Student: The target is a DUF600 family protein from Gammaproteobacteria: MKEQEIYQRIGELLWSIMPEEAVRIDFLGDIYPEHYSGGAQWVLANGEDCYFPMGGRPYEIEREIIDLMHKLKEISSQEWTQYIFSLTNDMAFNIKFAYVPEDDSWGSLYMKGISDLTWEEADKYNIPREIWEERVKAKAEKQDS

The starting design is a 63-residue minibinder: NLTFEEIVKLIAEKMGISEEELLKKSPGVLNVPIEDIKDVDAKVPFFLKEKKGKEYLRIIQPK

How does it sit?

Tutor: Its second strand pairs with a target strand, binder Leu48 and Glu50 making backbone hydrogen bonds to target Gly38 and Tyr36. Several nonpolar binder side chains gather around target Met54, and binder Arg58 forms a salt bridge with target Asp30. Every structure and change in binding here is computed, not measured.

Student: In the first round, does swapping Lys49 to His outperform the start?

Tutor: Yes, by a wide predicted margin, and it becomes the running best. Lysine lies against target Ser37, whereas histidine meets target His35 and hydrogen-bonds to the backbone of target Tyr36. A compact polar ring may help secure the strand pairing.

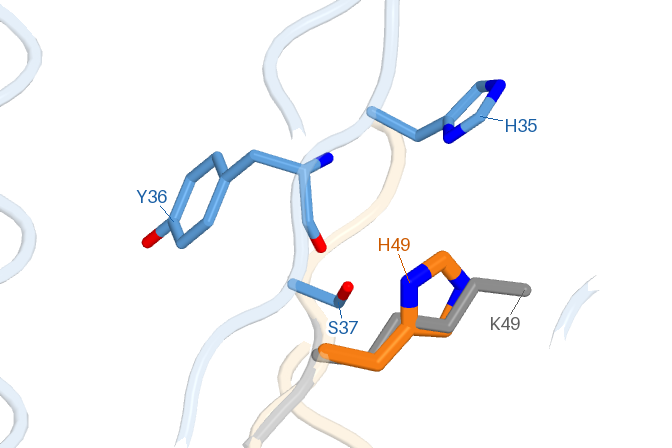
Lys49 to His near target His35, Tyr36 and Ser37, with the old side chain gray, the new one orange and target residues blue. Here and below, any dashes link polar atoms that lie close in one sampled model; the text counts only contacts that most of the models share.

Student: Before I order Pro27 to Arg with Leu48 to Arg, do they hurt binding?

Tutor: Yes, predicted binding suffers badly. Arg27 adds hydrogen bonds to the target backbone, but Arg48 loses leucine's contacts with target Tyr59 and Glu62 and puts a positive charge beside target Arg63. Repulsion is plausible, though neither swap is tested alone.

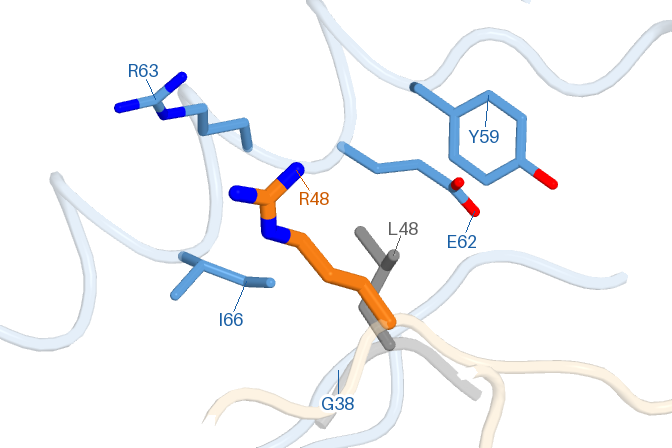
Leu48 to Arg near target Tyr59, Glu62, Arg63 and Ile66.

Student: Is binding preserved with Gly28 to Ile?

Tutor: No, it is predicted to fall sharply. The glycine only grazes target Asn126, yet the variant has no reliable placement. Perhaps this binder loop needs glycine's small size or backbone freedom.

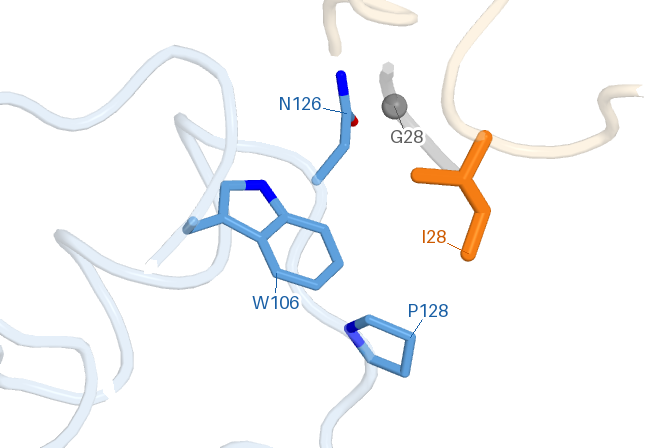
Gly28 to Ile near target Trp106, Asn126 and Pro128.

Student: How would Leu48 to Gly change the interaction?

Tutor: It is expected to weaken it greatly, leaving the binder's position uncertain. Leucine rests against target Tyr59, Glu62, Arg63 and Ile66 on a helix. Glycine has no side chain to cover that surface and may also loosen the strand.

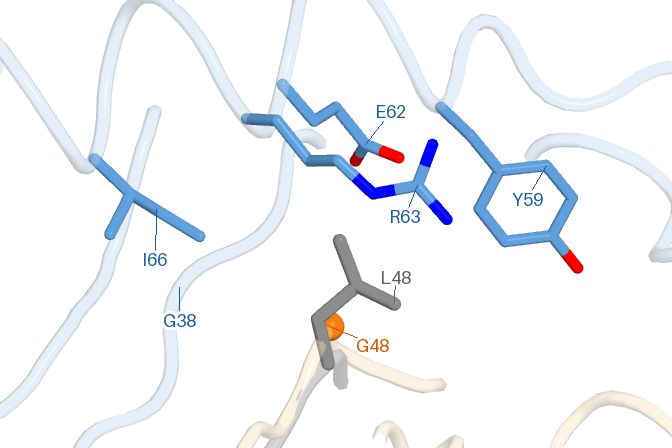
Leu48 to Gly near target Gly38, Tyr59, Glu62, Arg63 and Ile66.

Student: Does Pro45 to Ile with Phe46 to Met make a better binder?

Tutor: No, a much worse one, as modelled. Ile45 still touches target Tyr51. Met46 keeps the backbone hydrogen bond to target Arg57 but loses the ring's packing against target Arg57 and Tyr59. Losing proline's rigidity could matter, but the contacts don't settle the cause.

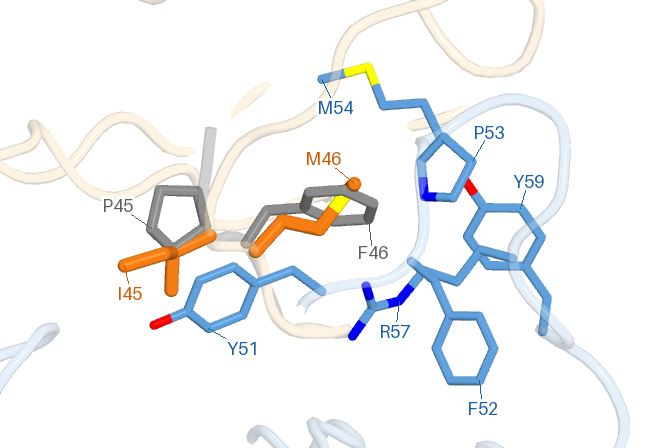
Pro45 to Ile and Phe46 to Met near target Tyr51, Pro53, Met54 and Arg57.

Student: True or false: Ile34 to Tyr with Phe47 to Val binds less tightly than the running best.

Tutor: True, far less tightly in the prediction. Tyr34 reaches target Tyr59, but Val47 loses phenylalanine's contacts with target Leu28 and Tyr110. Valine may be too short to span the flat patch over target Gly38 and Gly39, although either swap could be responsible.

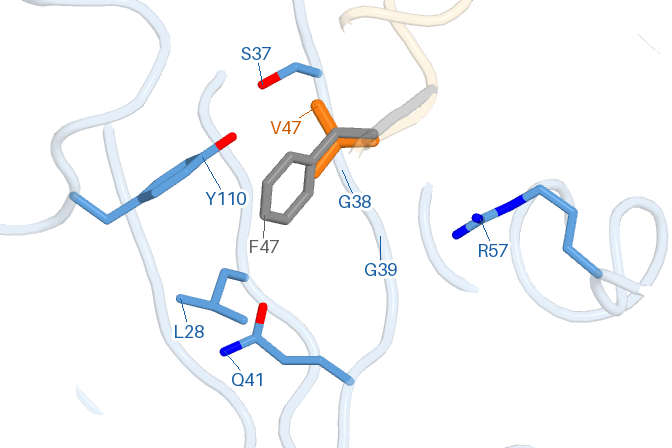
Phe47 to Val near target Leu28, Gly38, Gly39 and Tyr110.

Student: Is it correct that Glu50 to Trp with Leu57 to Phe outperforms the running best?

Tutor: No, predicted performance is on par, so neither is kept. Trp50 retains the backbone bond and packing with target Tyr36, while Phe57 stays on target Met54 and adds target Tyr59. The extra bulk seems tolerated without net benefit.

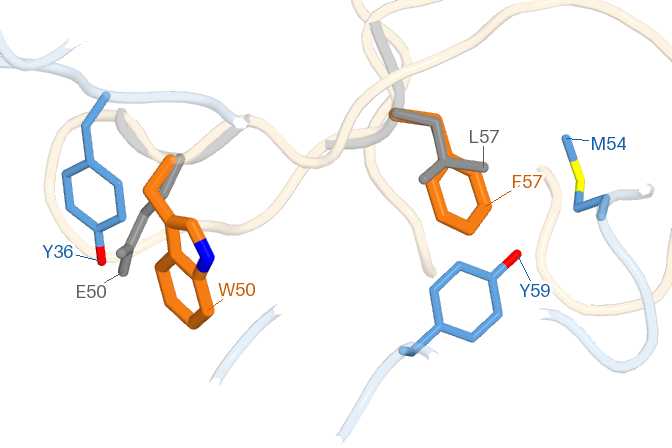
Glu50 to Trp and Leu57 to Phe near target Tyr36, Met54 and Tyr59.

Student: Would Pro45 to Leu with Leu48 to Val hurt binding?

Tutor: Yes, computed binding suffers greatly, and no dependable arrangement emerges. In the running best, Pro45 touches target Tyr51 and Leu48 reaches the target helix. Valine may fall short of that helix, or the loop may need proline's stiffness.

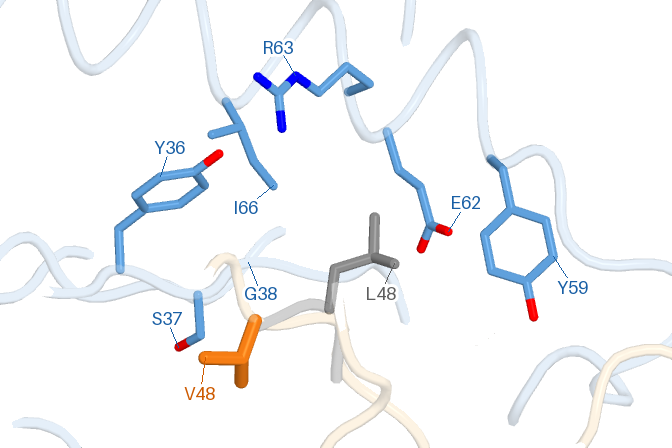
Leu48 to Val near target Gly38, Tyr59, Glu62, Arg63 and Ile66.

Student: Is binding preserved with His49 to Leu and Gln61 to Glu?

Tutor: No, it is predicted to be much reduced. Glu61 gains a backbone hydrogen bond to target Asn126, but Leu49 trades histidine's contacts with target His35 and Tyr36 for target Ser37. Leucine's side chain cannot hydrogen-bond, which fits the first round's lesson, though Glu61 may contribute.

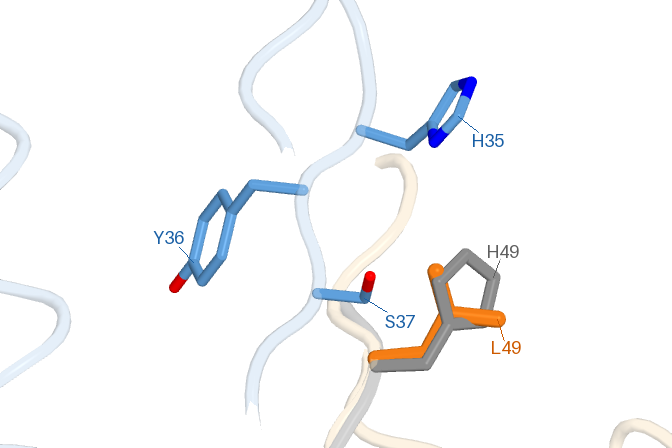
His49 to Leu near target His35, Tyr36 and Ser37.

Student: How would Val44 to Met with Leu57 to Met change the interaction?

Tutor: It would weaken it greatly, by prediction. Binder position 44 stays peripheral, while position 57 shifts from target Met54 to Tyr59. Binder Phe46 also loses target Pro53 and Tyr59, so the flexible methionines may unsettle nearby packing.

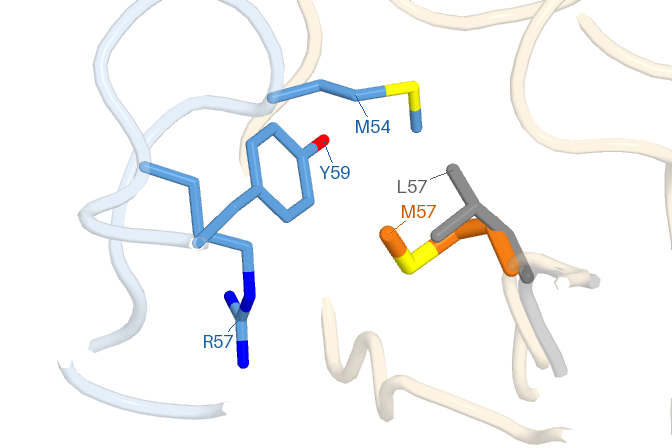
Leu57 to Met near target Met54, Arg57 and Tyr59.

Student: Does Val40 to Leu with Phe46 to Ala make a better binder?

Tutor: Yes, it is predicted to, and both join His49 in the running best. Val40 only brushes the target, whereas Leu40 nestles against target Met54 and makes a backbone bond with target Gly55. Ala46 gives up the ring's packing but keeps its backbone bond to target Arg57. The ring appears dispensable, at least alongside Leu40.

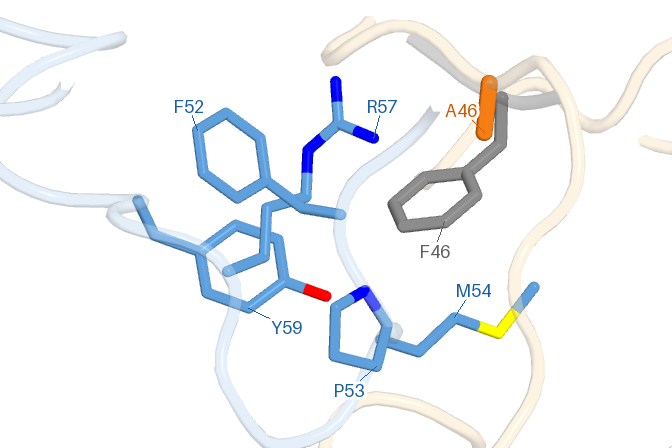
Phe46 to Ala near target Pro53, Met54, Arg57 and Tyr59.

Student: True or false: Glu50 to Asp binds less tightly than the running best.

Tutor: True, the predicted loss is large, with no trustworthy placement. Glutamate lies along target Tyr36 and pairs with its backbone. Aspartate keeps the charge but is shorter and less suited to strands. Since tryptophan is tolerated in an earlier pair, reach or strand preference probably matters more than charge.

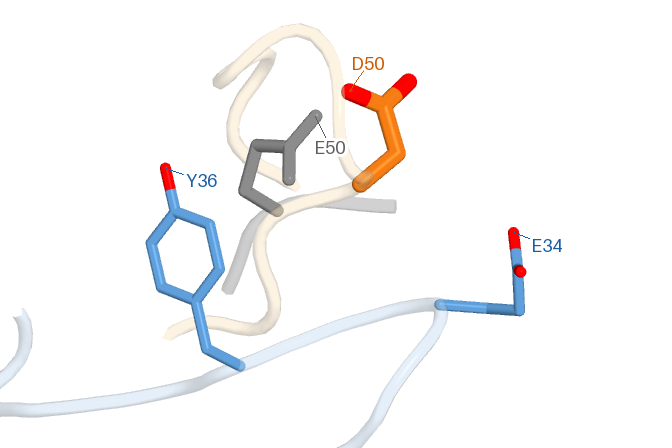
Glu50 to Asp near target Glu34 and Tyr36.

Student: Is it correct that Pro27 to Gly with Ala42 to Ser outperforms the running best?

Tutor: Correct, it is computed to do better, and both carry forward. Gly27 only skims target Trp106, which proline rests against. Ser42 keeps the backbone bond to target Met54 and adds packing there, while binder Arg58 regains a hydrogen bond to target Tyr110. Either a freer loop or a closer fit could explain the gain.

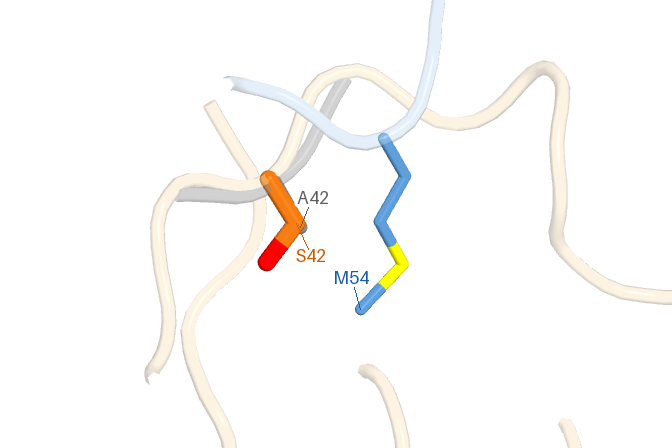
Ala42 to Ser near target Met54.

Student: Before I order Asn1 to Gln, does it hurt binding?

Tutor: No, it is predicted to be essentially neutral, so the running best stands. Neither amide makes lasting contact with the target from this end of the binder.

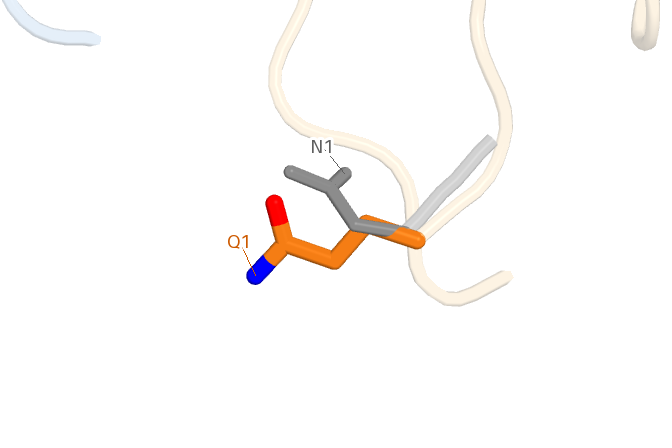
Asn1 to Gln, with no target residue close enough to draw.

Student: Is binding preserved with Ala46 to Tyr and Glu50 to Asp?

Tutor: No, modelled binding drops steeply. The variant cannot be placed reliably, so the fate of the backbone bonds to target Arg57 and Tyr36 is unclear. Asp50 alone is already damaging, so this says little about tyrosine.

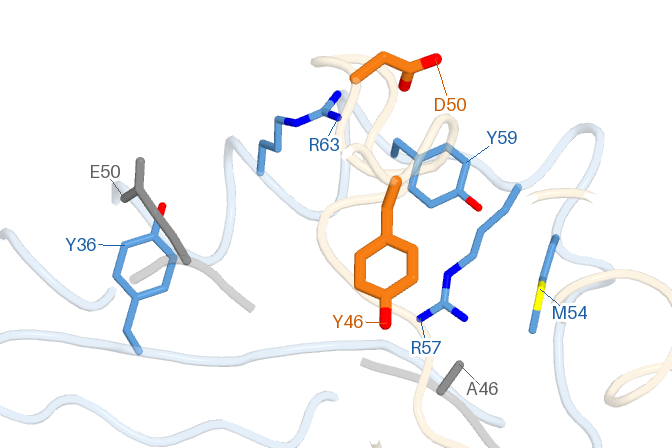
Ala46 to Tyr and Glu50 to Asp, overlaid on the earlier design's pose, near target Tyr36, Met54 and Arg57.

Student: How would Ile59 to Tyr change the interaction?

Tutor: It is expected to weaken it greatly. Both side chains touch target Met54, but binder Lys38 loses its backbone bond to target Gly55 and its contact with the target's own Tyr59. The larger ring may displace the neighbouring binder loop.

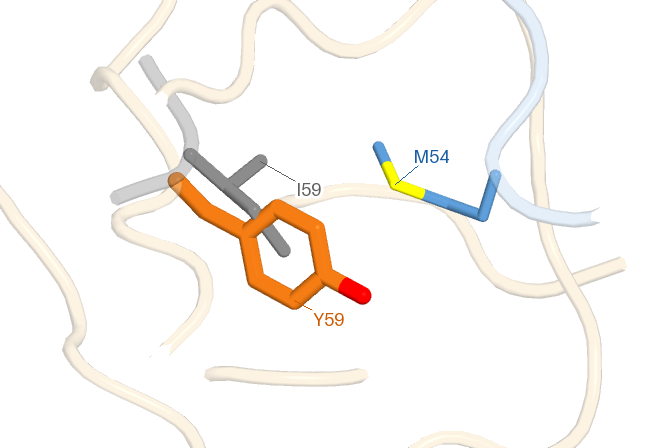
Binder Ile59 to Tyr near target Met54.

Student: Which design is best overall?

Tutor: The one combining Lys49 to His, Val40 to Leu, Phe46 to Ala, Pro27 to Gly and Ala42 to Ser. It is predicted to bind far better than the start, with a confidently modelled interface.

Its sequence is: NLTFEEIVKLIAEKMGISEEELLKKSGGVLNVPIEDIKDLDSKVPAFLHEKKGKEYLRIIQPK

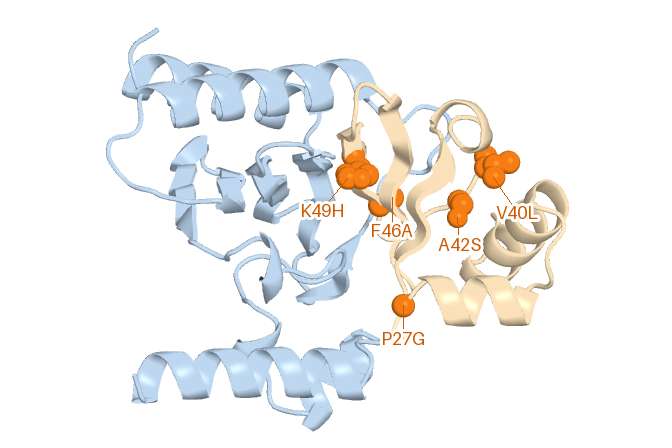
The whole final complex, with the target pale blue, the binder pale orange and side chains that differ from the start as orange spheres.

Student: What does this target want from a binder?

Tutor: The predictions favor a strand paired with target Tyr36 and Gly38. Along that binder strand, they favor an aromatic Phe47 reaching target Leu28 and Tyr110, a nonpolar Leu48 against the helix, a hydrogen-bonding His49, and a side chain at 50 long enough to lie along target Tyr36.

Around target Met54, they favor the binder's aliphatic Leu57 and Ile59, with backbone bonds into that target loop from binder positions 38, 40, 42 and 46. Position 46 can be small, at least with Leu40. Binder Arg58 and Glu55 supply salt bridges to target Asp30 and Arg63, though no round tests them.

The predictions argue against isoleucine at binder position 28, glycine at 48, aspartate at 50 and tyrosine at 59. Less certainly, because those swaps come in pairs, they also disfavor replacing Pro45, shrinking Phe47 or placing a positive charge beside target Arg63.